# Mutating a Nanobody Against a Fis Family Transcriptional Regulator

The target is a Fis family transcriptional regulator from Burkholderiaceae.

Target sequence: MSLENHLALAAVQAGAGGQAQMSCLLRVVYLAWFLRDVIPADVDIELVRQGERVLESCIERAVASRKWALQADELNIVGQILSLHDAQLAAAPSHQYVREWEQLQAFLKSGRASVLDS

Starting nanobody sequence: QVQLVESGGGLVQAGGSLRLSCAASGRTYGILYMGWFRQAPGKERDIVAAIRLATGKTYYADSVKGRFTISRDNAKNTVYLQMNSLKPEDTAVYYCNAFRLPLSSSDEYDSWGQGTQVTVSS

The predicted pose of the binder on its target:
Amino acid sequence: MSLENHLALAAVQAGAGGQAQMSCLLRVVYLAWFLRDVIPADVDIELVRQGERVLESCIERAVASRKWALQADELNIVGQILSLHDAQLAAAPSHQYVREWEQLQAFLKSGRASVLDS
Amino acid sequence: QVQLVESGGGLVQAGGSLRLSCAASGRTYGILYMGWFRQAPGKERDIVAAIRLATGKTYYADSVKGRFTISRDNAKNTVYLQMNSLKPEDTAVYYCNAFRLPLSSSDEYDSWGQGTQVTVSS
Repeated sequence: MSLENHLALAAVQAGAGGQAQMSCLLRVVYLAWFLRDVIPADVDIELVRQGERVLESCIERAVASRKWALQADELNIVGQILSLHDAQLAAAPSHQYVREWEQLQAFLKSGRASVLDS
Repeated sequence: QVQLVESGGGLVQAGGSLRLSCAASGRTYGILYMGWFRQAPGKERDIVAAIRLATGKTYYADSVKGRFTISRDNAKNTVYLQMNSLKPEDTAVYYCNAFRLPLSSSDEYDSWGQGTQVTVSS
């Protein structure tokens, strides 16, 4: 999990990323939100919102250009989310991680555009 | 596994119209985008149009802007491509595509239909 996430970001940074790597990174953004309560520090809702926007913008560009790339400021935002998620993975019991994957499945079935919908 | 079934292709005179449909079935959760690509003989498969299913935001290749419209019906897991003012250079096999967020490493990221032929005669 953590290694896969960092390899995905590294591949994108090197210009070797594709749909699989973007899907992996978007999944991390969603899971970082679902696991927001497993560490003592509050998760920054704006960081998660920025992560969603960054990856959606990258997918939008890739639909038109076929290039799966992140700009330097976008790489920074995604990197911060990966660091947050590493802390969550270190803190979360296995059964809680499985439960949060089930929440991800429910979100995807809902048709909502953002995990942060108000 | 996601299955994509295209329909609506055919032969049409230049200036005419066709409407393509693509219905998604099977494990359809997590489809973020659906779209249309086309491939003429001897050419690469090129983007035509795409739509984000959750928002309805659309994207078009420059060569089809103003002539083609992509739309969605989320209740039916179906997208449509309305093709107006057709030109001979629009002749190609049109492929439906779905970009999906998989939940496991064994899931597909990308699904393609079998294609539907569109032929535009002078």

Everything said here about binding rests on computation: the complexes are predicted structures, and the outcomes are judged from their modelled interfaces, not from experiments.

## Step 1: glutamine in place of Tyr109

Each step mutates the best design so far, which we call the parent; here that is the starting nanobody. Residues are numbered sequentially along each chain. Tyr109 lies in the binder's CDR3, and this mutation swaps it for glutamine. For the glutamine variant, we'd expect binding to be about on par with the parent's.

In the parent, Tyr109 rests against Ala20 and Ser23 of the target. Glutamine keeps Ala20 but loses Ser23, while the binder's Leu101 picks up a contact with the target's Leu26. That new contact may offset the smaller reach of glutamine. The parent stays as it was.

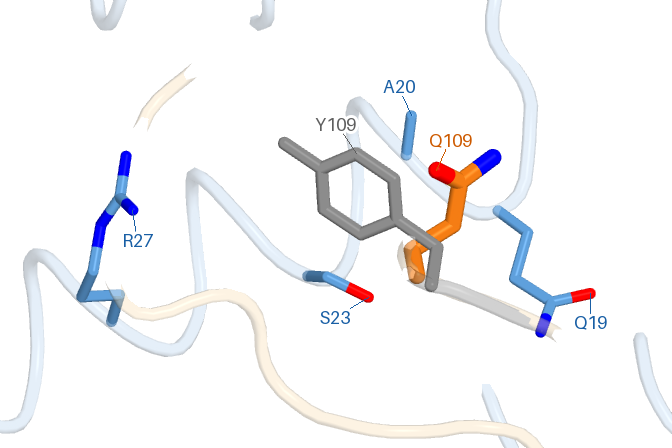
Close-up of glutamine in place of Tyr109, with the old side chain in gray, the new one in orange and target residues Gln19, Ala20, Ser23 and Arg27 in blue. Only one of the repeated predictions is pictured each time, with dashes for its possible hydrogen bonds; the description keeps to bonds found in a majority of the models.

## Step 2: leucine in place of Asp110

Next door in CDR3, the mutation replaces the acidic Asp110 with leucine. Of the two, the parent and the leucine variant, neither is the predicted better binder; they come out about equal.

Asp110 sits against the target's Gln19, and so does leucine. Elsewhere, the binder's Tyr29 gains a hydrogen bond to the target's Gln105. The aspartate makes no salt bridge in this model, so losing its charge probably costs little. The parent is unchanged.

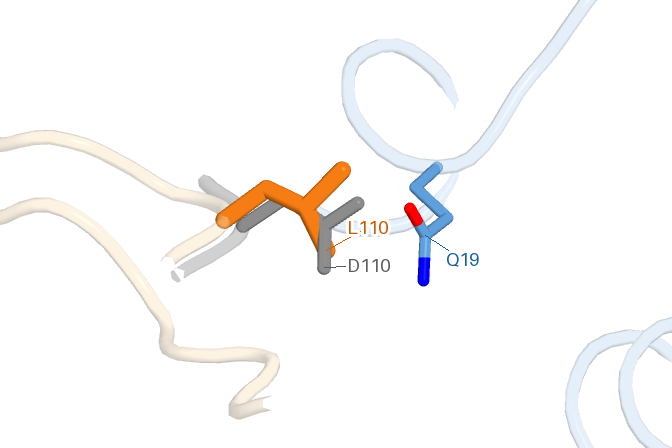
Close-up of leucine in place of Asp110, with target residue Gln19.

## Step 3: aspartate in place of Pro102

Pro102 is also in CDR3, and here it becomes aspartate. With aspartate, the binder is expected to bind about as tightly as the parent.

The parent's contact at this position is a hydrogen bond from the binder's backbone to the target's Arg27. The aspartate variant keeps it and adds another backbone hydrogen bond, to Ser23. Tyr29 also bonds to Gln105, and Leu101 touches Leu26. Since the backbone does the work here, the change of side chain plausibly matters little. The extra contacts bring no predicted gain, and the parent carries on.

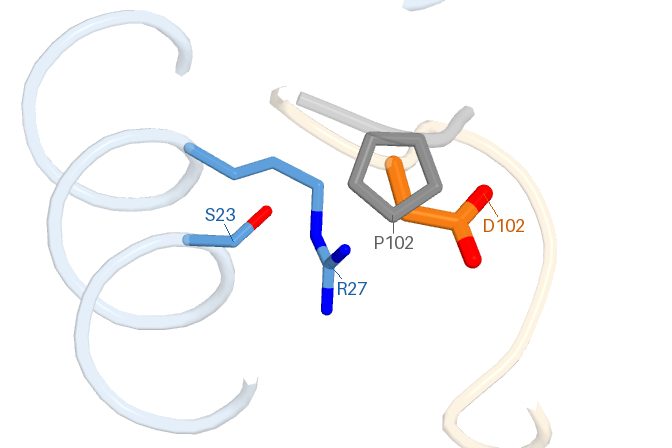
Close-up of aspartate in place of Pro102, with target residues Ser23 and Arg27.

## Step 4: isoleucine in place of Arg52

We move to CDR2, where the mutation puts isoleucine in place of Arg52. For the isoleucine variant, we'd expect binding to be far weaker than the parent's.

Arg52 has two roles in the parent: a salt bridge with the target's Glu56, and a side-chain hydrogen bond to the backbone of Ala113. The model cannot place the isoleucine reliably at the interface. The likely reason is charge: isoleucine has none, so it cannot pair with Glu56. Arg52 is kept.

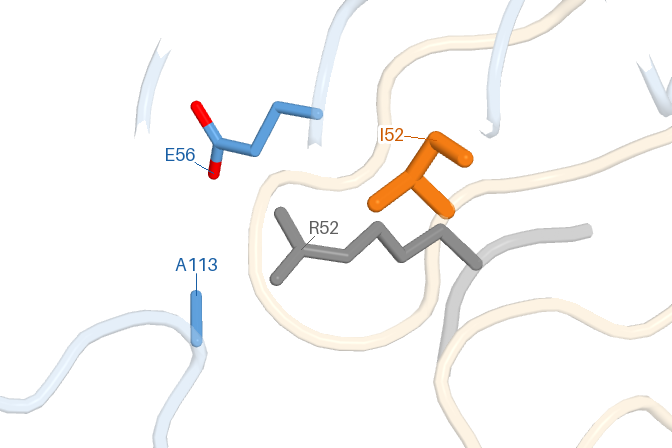
Close-up of isoleucine in place of Arg52, with target residues Glu56 and Ala113.

## Step 5: aspartate in place of Ser105 and glycine in place of Glu108

Two mutations arrive together in CDR3: Ser105 becomes aspartate and Glu108 becomes glycine. Of the two designs, the parent and the double variant, neither is predicted to be the better binder; the computed difference is negligible.

Neither original residue holds a lasting contact with the target, and neither replacement finds one. With no contact lost or gained, a near-tie is unsurprising. Because the two were changed together, we cannot rule out small effects that cancel. The parent remains in place.

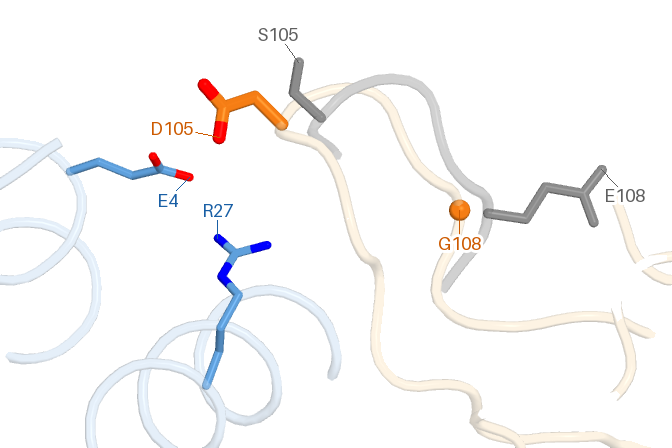
Close-up of aspartate in place of Ser105 and glycine in place of Glu108, with target residues Glu4 and Arg27.

## Step 6: aspartate in place of Ala54

Ala54 is a small CDR2 residue, and the mutation makes it aspartate. With aspartate, the binder is expected to bind far less tightly than the parent.

In the parent, Ala54 lies against the target's Ala113, one small nonpolar side chain beside another. The aspartate has no dependable position in the model. It is both larger and negatively charged, and either property could be a poor fit beside an alanine. This single variant cannot separate size from charge. Ala54 stays.

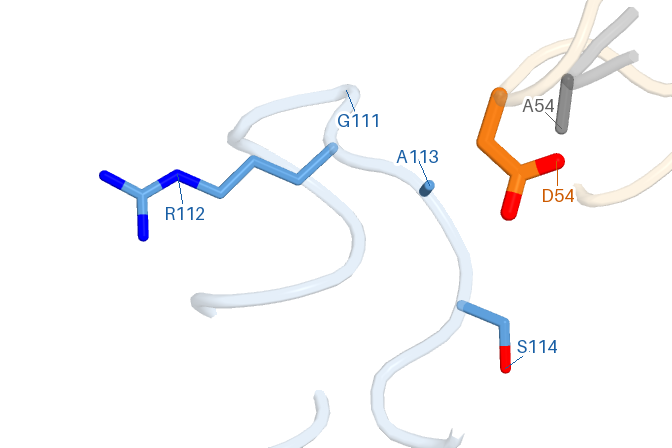
Close-up of aspartate in place of Ala54, with target residues Gly111, Arg112, Ala113 and Ser114.

## Step 7: threonine in place of Arg52

Back at Arg52, the mutation now brings in threonine, which is polar but uncharged. For the threonine variant, we'd expect binding to be weaker than the parent's.

The parent's arginine pairs with Glu56 and bonds to the backbone of Ala113. Threonine, like isoleucine before it, is not confidently placed. It can form hydrogen bonds, but it carries no positive charge to offer the glutamate, which fits the predicted loss. The arginine is retained.

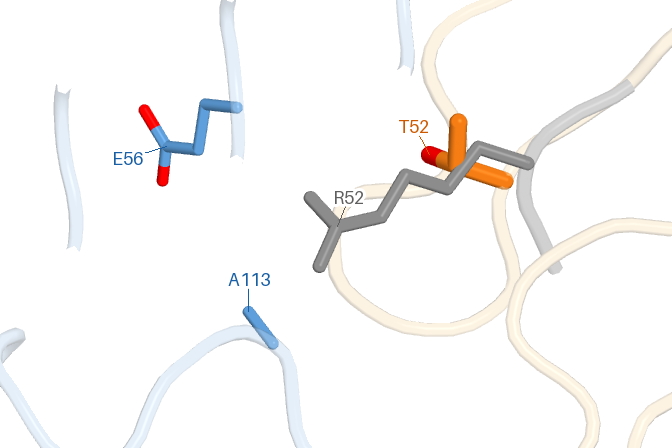
Close-up of threonine in place of Arg52, with target residues Glu56 and Ala113.

## Step 8: threonine in place of Pro102

Pro102 is mutated again, this time to threonine. Of the two, the parent and the threonine variant, neither is the better binder by prediction; they are about level.

The parent's backbone hydrogen bond to Arg27 gives way to one with Ser23, and threonine's side chain adds its own hydrogen bond to Ser23. One polar arrangement seems to substitute for another, which may be why the balance barely moves. The parent is still the starting nanobody.

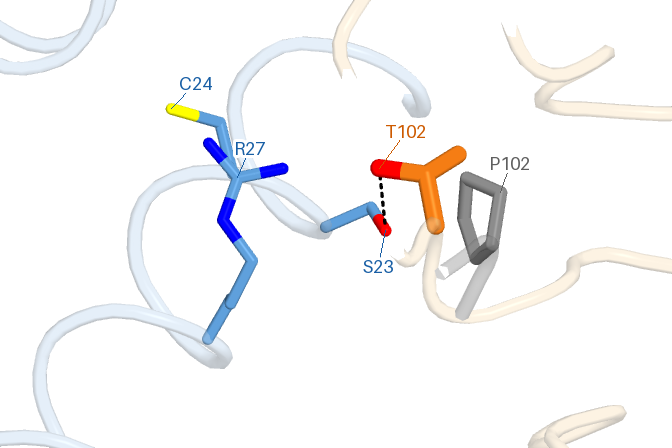
Close-up of threonine in place of Pro102, with target residues Ser23, Cys24 and Arg27.

## Step 9: serine in place of Arg52 and histidine in place of Tyr59

This step makes two CDR2 mutations at once: Arg52 becomes serine and Tyr59 becomes histidine. With both, the binder is expected to bind far less tightly than the parent.

Arg52 supplies the salt bridge to Glu56 and the bond to Ala113's backbone, while Tyr59 rests on Glu60 and Val63 of the target. Neither replacement has a trustworthy placement. Serine lacks arginine's charge, so a loss at position 52 is plausible, but the histidine's share cannot be separated from it. Both changes are dropped.

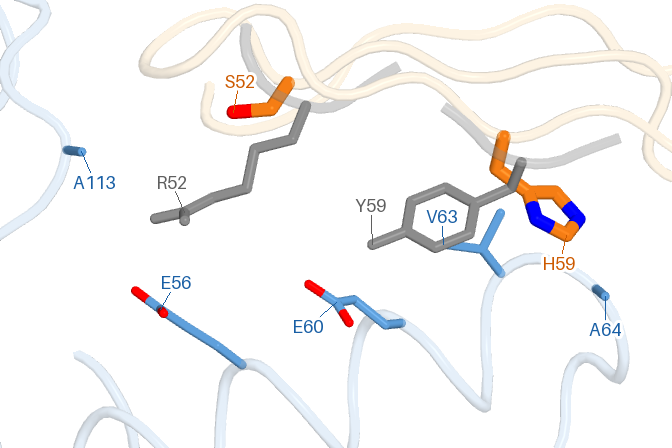
Close-up of histidine in place of Tyr59 and serine in place of Arg52, with target residues Glu56, Glu60, Val63, Ala64 and Ala113.

## Step 10: tyrosine in place of Arg52

Position 52 now receives tyrosine, a large aromatic residue that can still hydrogen bond. For the tyrosine variant, we'd expect binding to be weaker than the parent's.

Once more the model fails to settle the new side chain, and arginine's contacts with Glu56 and Ala113 are not replaced. Tyrosine brings bulk but no positive charge, so size alone does not appear to make up for the missing salt bridge. Arg52 remains.

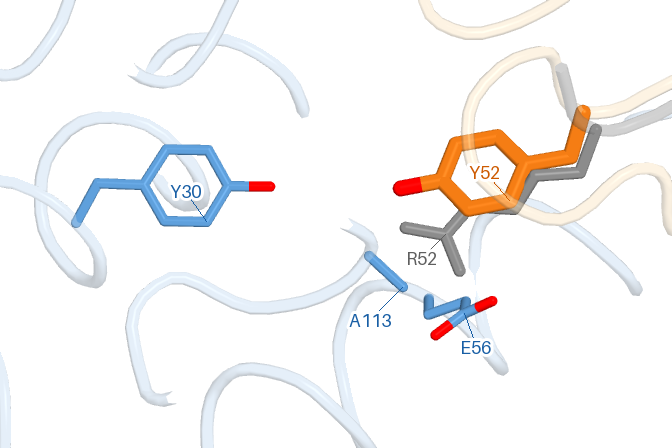
Close-up of tyrosine in place of Arg52, with target residues Tyr30, Glu56 and Ala113.

## Step 11: tyrosine in place of Ile31 and leucine in place of Tyr59

Here Ile31 in CDR1 becomes tyrosine while Tyr59 in CDR2 becomes leucine. Of the two, the parent and the double variant, the better predicted binder is the variant.

Residue 31 has no lasting target contact before or after. Leucine keeps Tyr59's contacts with Glu60 and Val63, and its nonpolar side chain suits the valine. Asp62 gains a backbone-to-backbone hydrogen bond with the target's Ala64, and Tyr109 reaches Cys24, though Asp110 loses Gln19. The contacts do not tell us which mutation helps. Both are carried forward in the new parent.

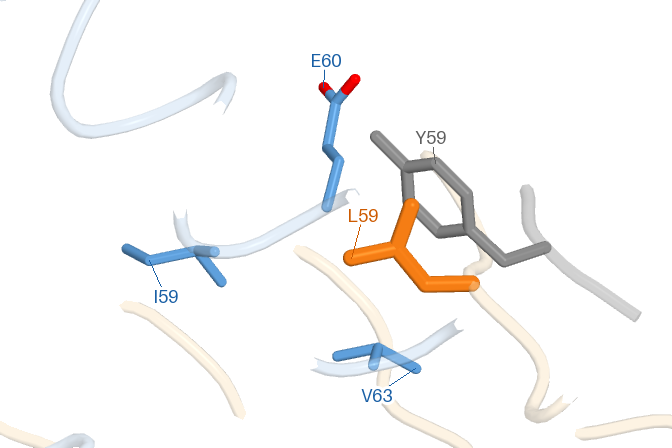
Close-up of leucine in place of Tyr59, with target residues Ile59, Glu60 and Val63.

## Step 12: glycine in place of Arg100

Arg100 is in CDR3, and the mutation strips it back to glycine. With glycine, the binder is expected to bind more tightly than the parent.

Arginine's listed contact is a backbone hydrogen bond to the target's Ser23, and glycine keeps it. The long charged side chain therefore seems dispensable. Yet Asn97 loses a hydrogen bond to Gln19 and Phe99 loses its contact with Ser23, so the contacts do not explain the gain. Glycine joins Tyr31 and Leu59 in the new parent.

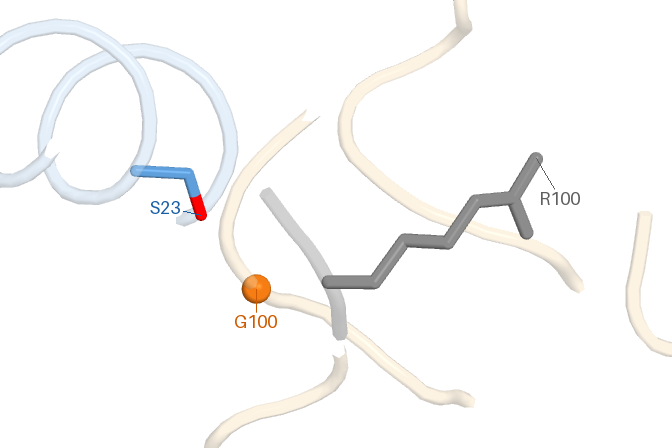
Close-up of glycine in place of Arg100, with target residue Ser23.

## Step 13: tyrosine in place of Arg52 and lysine in place of Asn97

Tyrosine returns at position 52, now paired with lysine in place of Asn97 in CDR3. For this double variant, we'd expect binding to be far weaker than the parent's.

Arg52 still holds Glu56 and the backbone of Ala113 in the parent, whereas Asn97 makes only a marginal contact with Gln19. Neither new side chain is placed with confidence. Losing arginine's charge again fits a decline, as it did when tyrosine was tried alone, but lysine's contribution stays unknown. Neither mutation is kept.

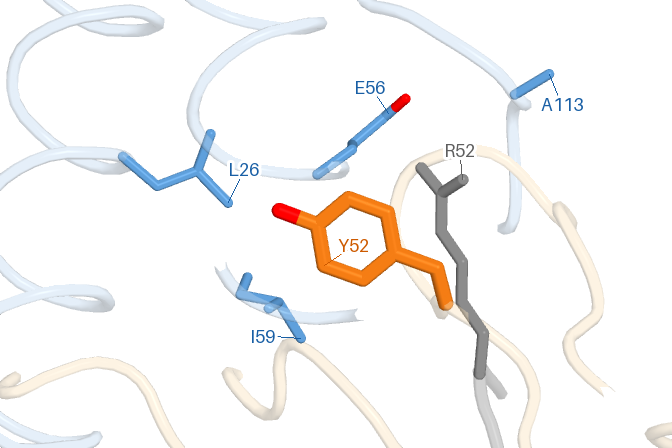
Close-up of tyrosine in place of Arg52, with target residues Leu26, Glu56, Ile59 and Ala113.

## Step 14: leucine in place of Gly30

Gly30 in CDR1 becomes leucine, adding a nonpolar side chain where there was none. Of the two, the parent and the leucine variant, the variant is the better binder by prediction.

Both residues touch the target's Leu108 only lightly. The visible changes are in CDR3, where Pro102 gains a backbone hydrogen bond to Arg27 and Leu103 gains a contact with Leu104. A nonpolar residue is at least compatible with nearby Leu108, but the direct contact is too slight to account for the gain. Leu30 is carried forward.

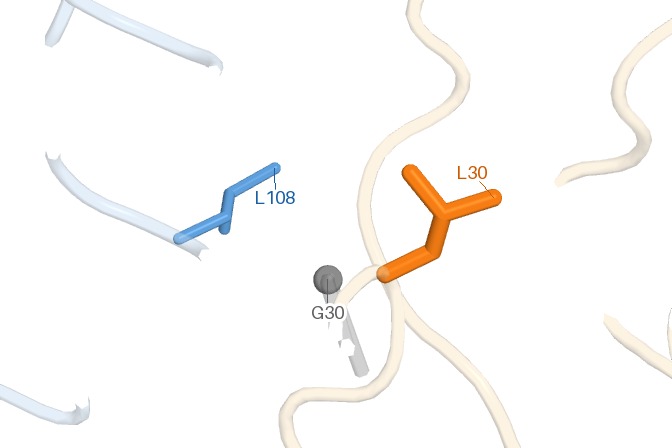
Close-up of leucine in place of Gly30, with target residue Leu108.

## Step 15: tryptophan in place of Tyr33 and valine in place of Tyr109

Two tyrosines change together: Tyr33 in CDR1 to tryptophan, and Tyr109 in CDR3 to valine. With this pair, the binder is expected to bind less tightly than the parent.

Tryptophan keeps Tyr33's contact with Ile59. Tyr109 in this parent is busier than at the start, hydrogen bonding to Glu4 and Arg27 and also touching Ala20, Ser23 and Cys24. Valine holds none of these steadily; its small nonpolar side chain cannot hydrogen bond. That loss is a plausible cause, though tryptophan may contribute. The parent keeps both tyrosines.

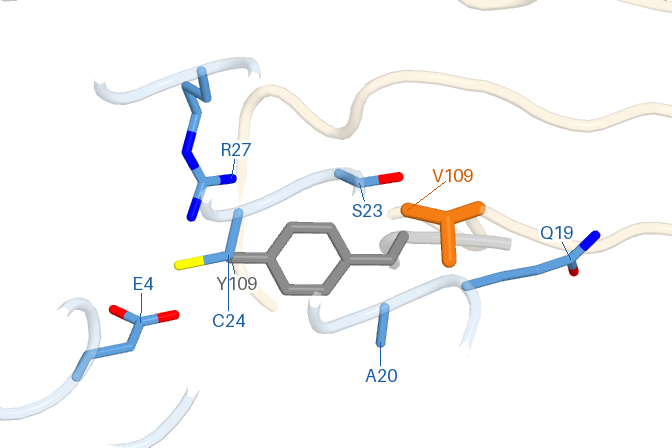
Close-up of valine in place of Tyr109, with target residues Glu4, Gln19, Ala20, Ser23, Cys24 and Arg27.

## Step 16: phenylalanine in place of Tyr33

Tyr33 is now mutated alone, to phenylalanine, which removes only the hydroxyl group. For the phenylalanine variant, we'd expect binding to be far weaker than the parent's.

The contact with Ile59 survives, and Lys57 and Phe99 even gain contacts with Glu60 and Ser23. On the other side, Asp62 loses its backbone bond to Ala64, and Asp110 its hydrogen bond to Gln19. The missing hydroxyl may matter, but no listed contact shows it at work, so the size of the drop is not really explained. Tyr33 stays.

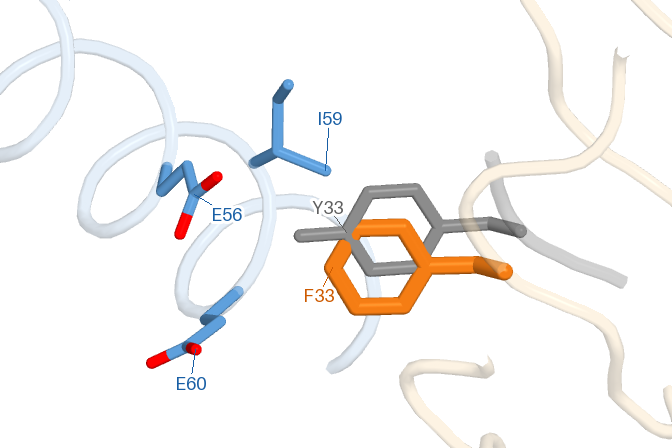
Close-up of phenylalanine in place of Tyr33, with target residues Glu56, Ile59 and Glu60.

## The final design

The best design is the parent left standing after the last step. It carries four mutations: leucine at 30, tyrosine at 31, leucine at 59 and glycine at 100. Its binding is predicted to be far stronger than the starting nanobody's.

Final nanobody sequence: QVQLVESGGGLVQAGGSLRLSCAASGRTYLYLYMGWFRQAPGKERDIVAAIRLATGKTLYADSVKGRFTISRDNAKNTVYLQMNSLKPEDTAVYYCNAFGLPLSSSDEYDSWGQGTQVTVSS

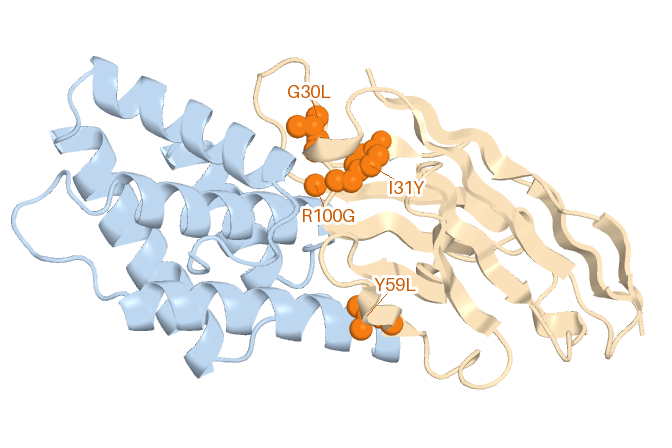
The whole final complex, with the target in pale blue, the binder in pale orange and the side chains that differ from the start as orange spheres.

## What this target wants from a binder

The predictions favor, above all, a positive charge in CDR2 facing Glu56. Arg52 provides it, and isoleucine, threonine and tyrosine each look worse alone; serine was tried only alongside another mutation. Beside it, keep position 54 small and nonpolar against Ala113, and avoid aspartate there.

Position 59 favors a side chain that rests on Glu60 and Val63. Leucine does this in the best design, though its benefit was never separated from that of Tyr31. In CDR1, keep Tyr33: phenylalanine alone is predicted to be far worse, even with the Ile59 contact intact. Leucine at position 30 is favored near Leu108.

In CDR3, glycine at position 100 is favored, and the backbone there still bonds to Ser23. Position 102 tolerates proline, aspartate or threonine. Tyr109 deserves more care: glutamine matched it in the starting design, but it later gains hydrogen bonds to Glu4 and Arg27, and valine, tested together with Trp33, fares worse. Positions 105 and 108 touch nothing steadily and look free to vary.

Other contacts, such as Asp46 with Arg66, Lys57 with Glu60, and Leu101 and Leu103 near Leu108, look sensible to preserve, but no step tests them.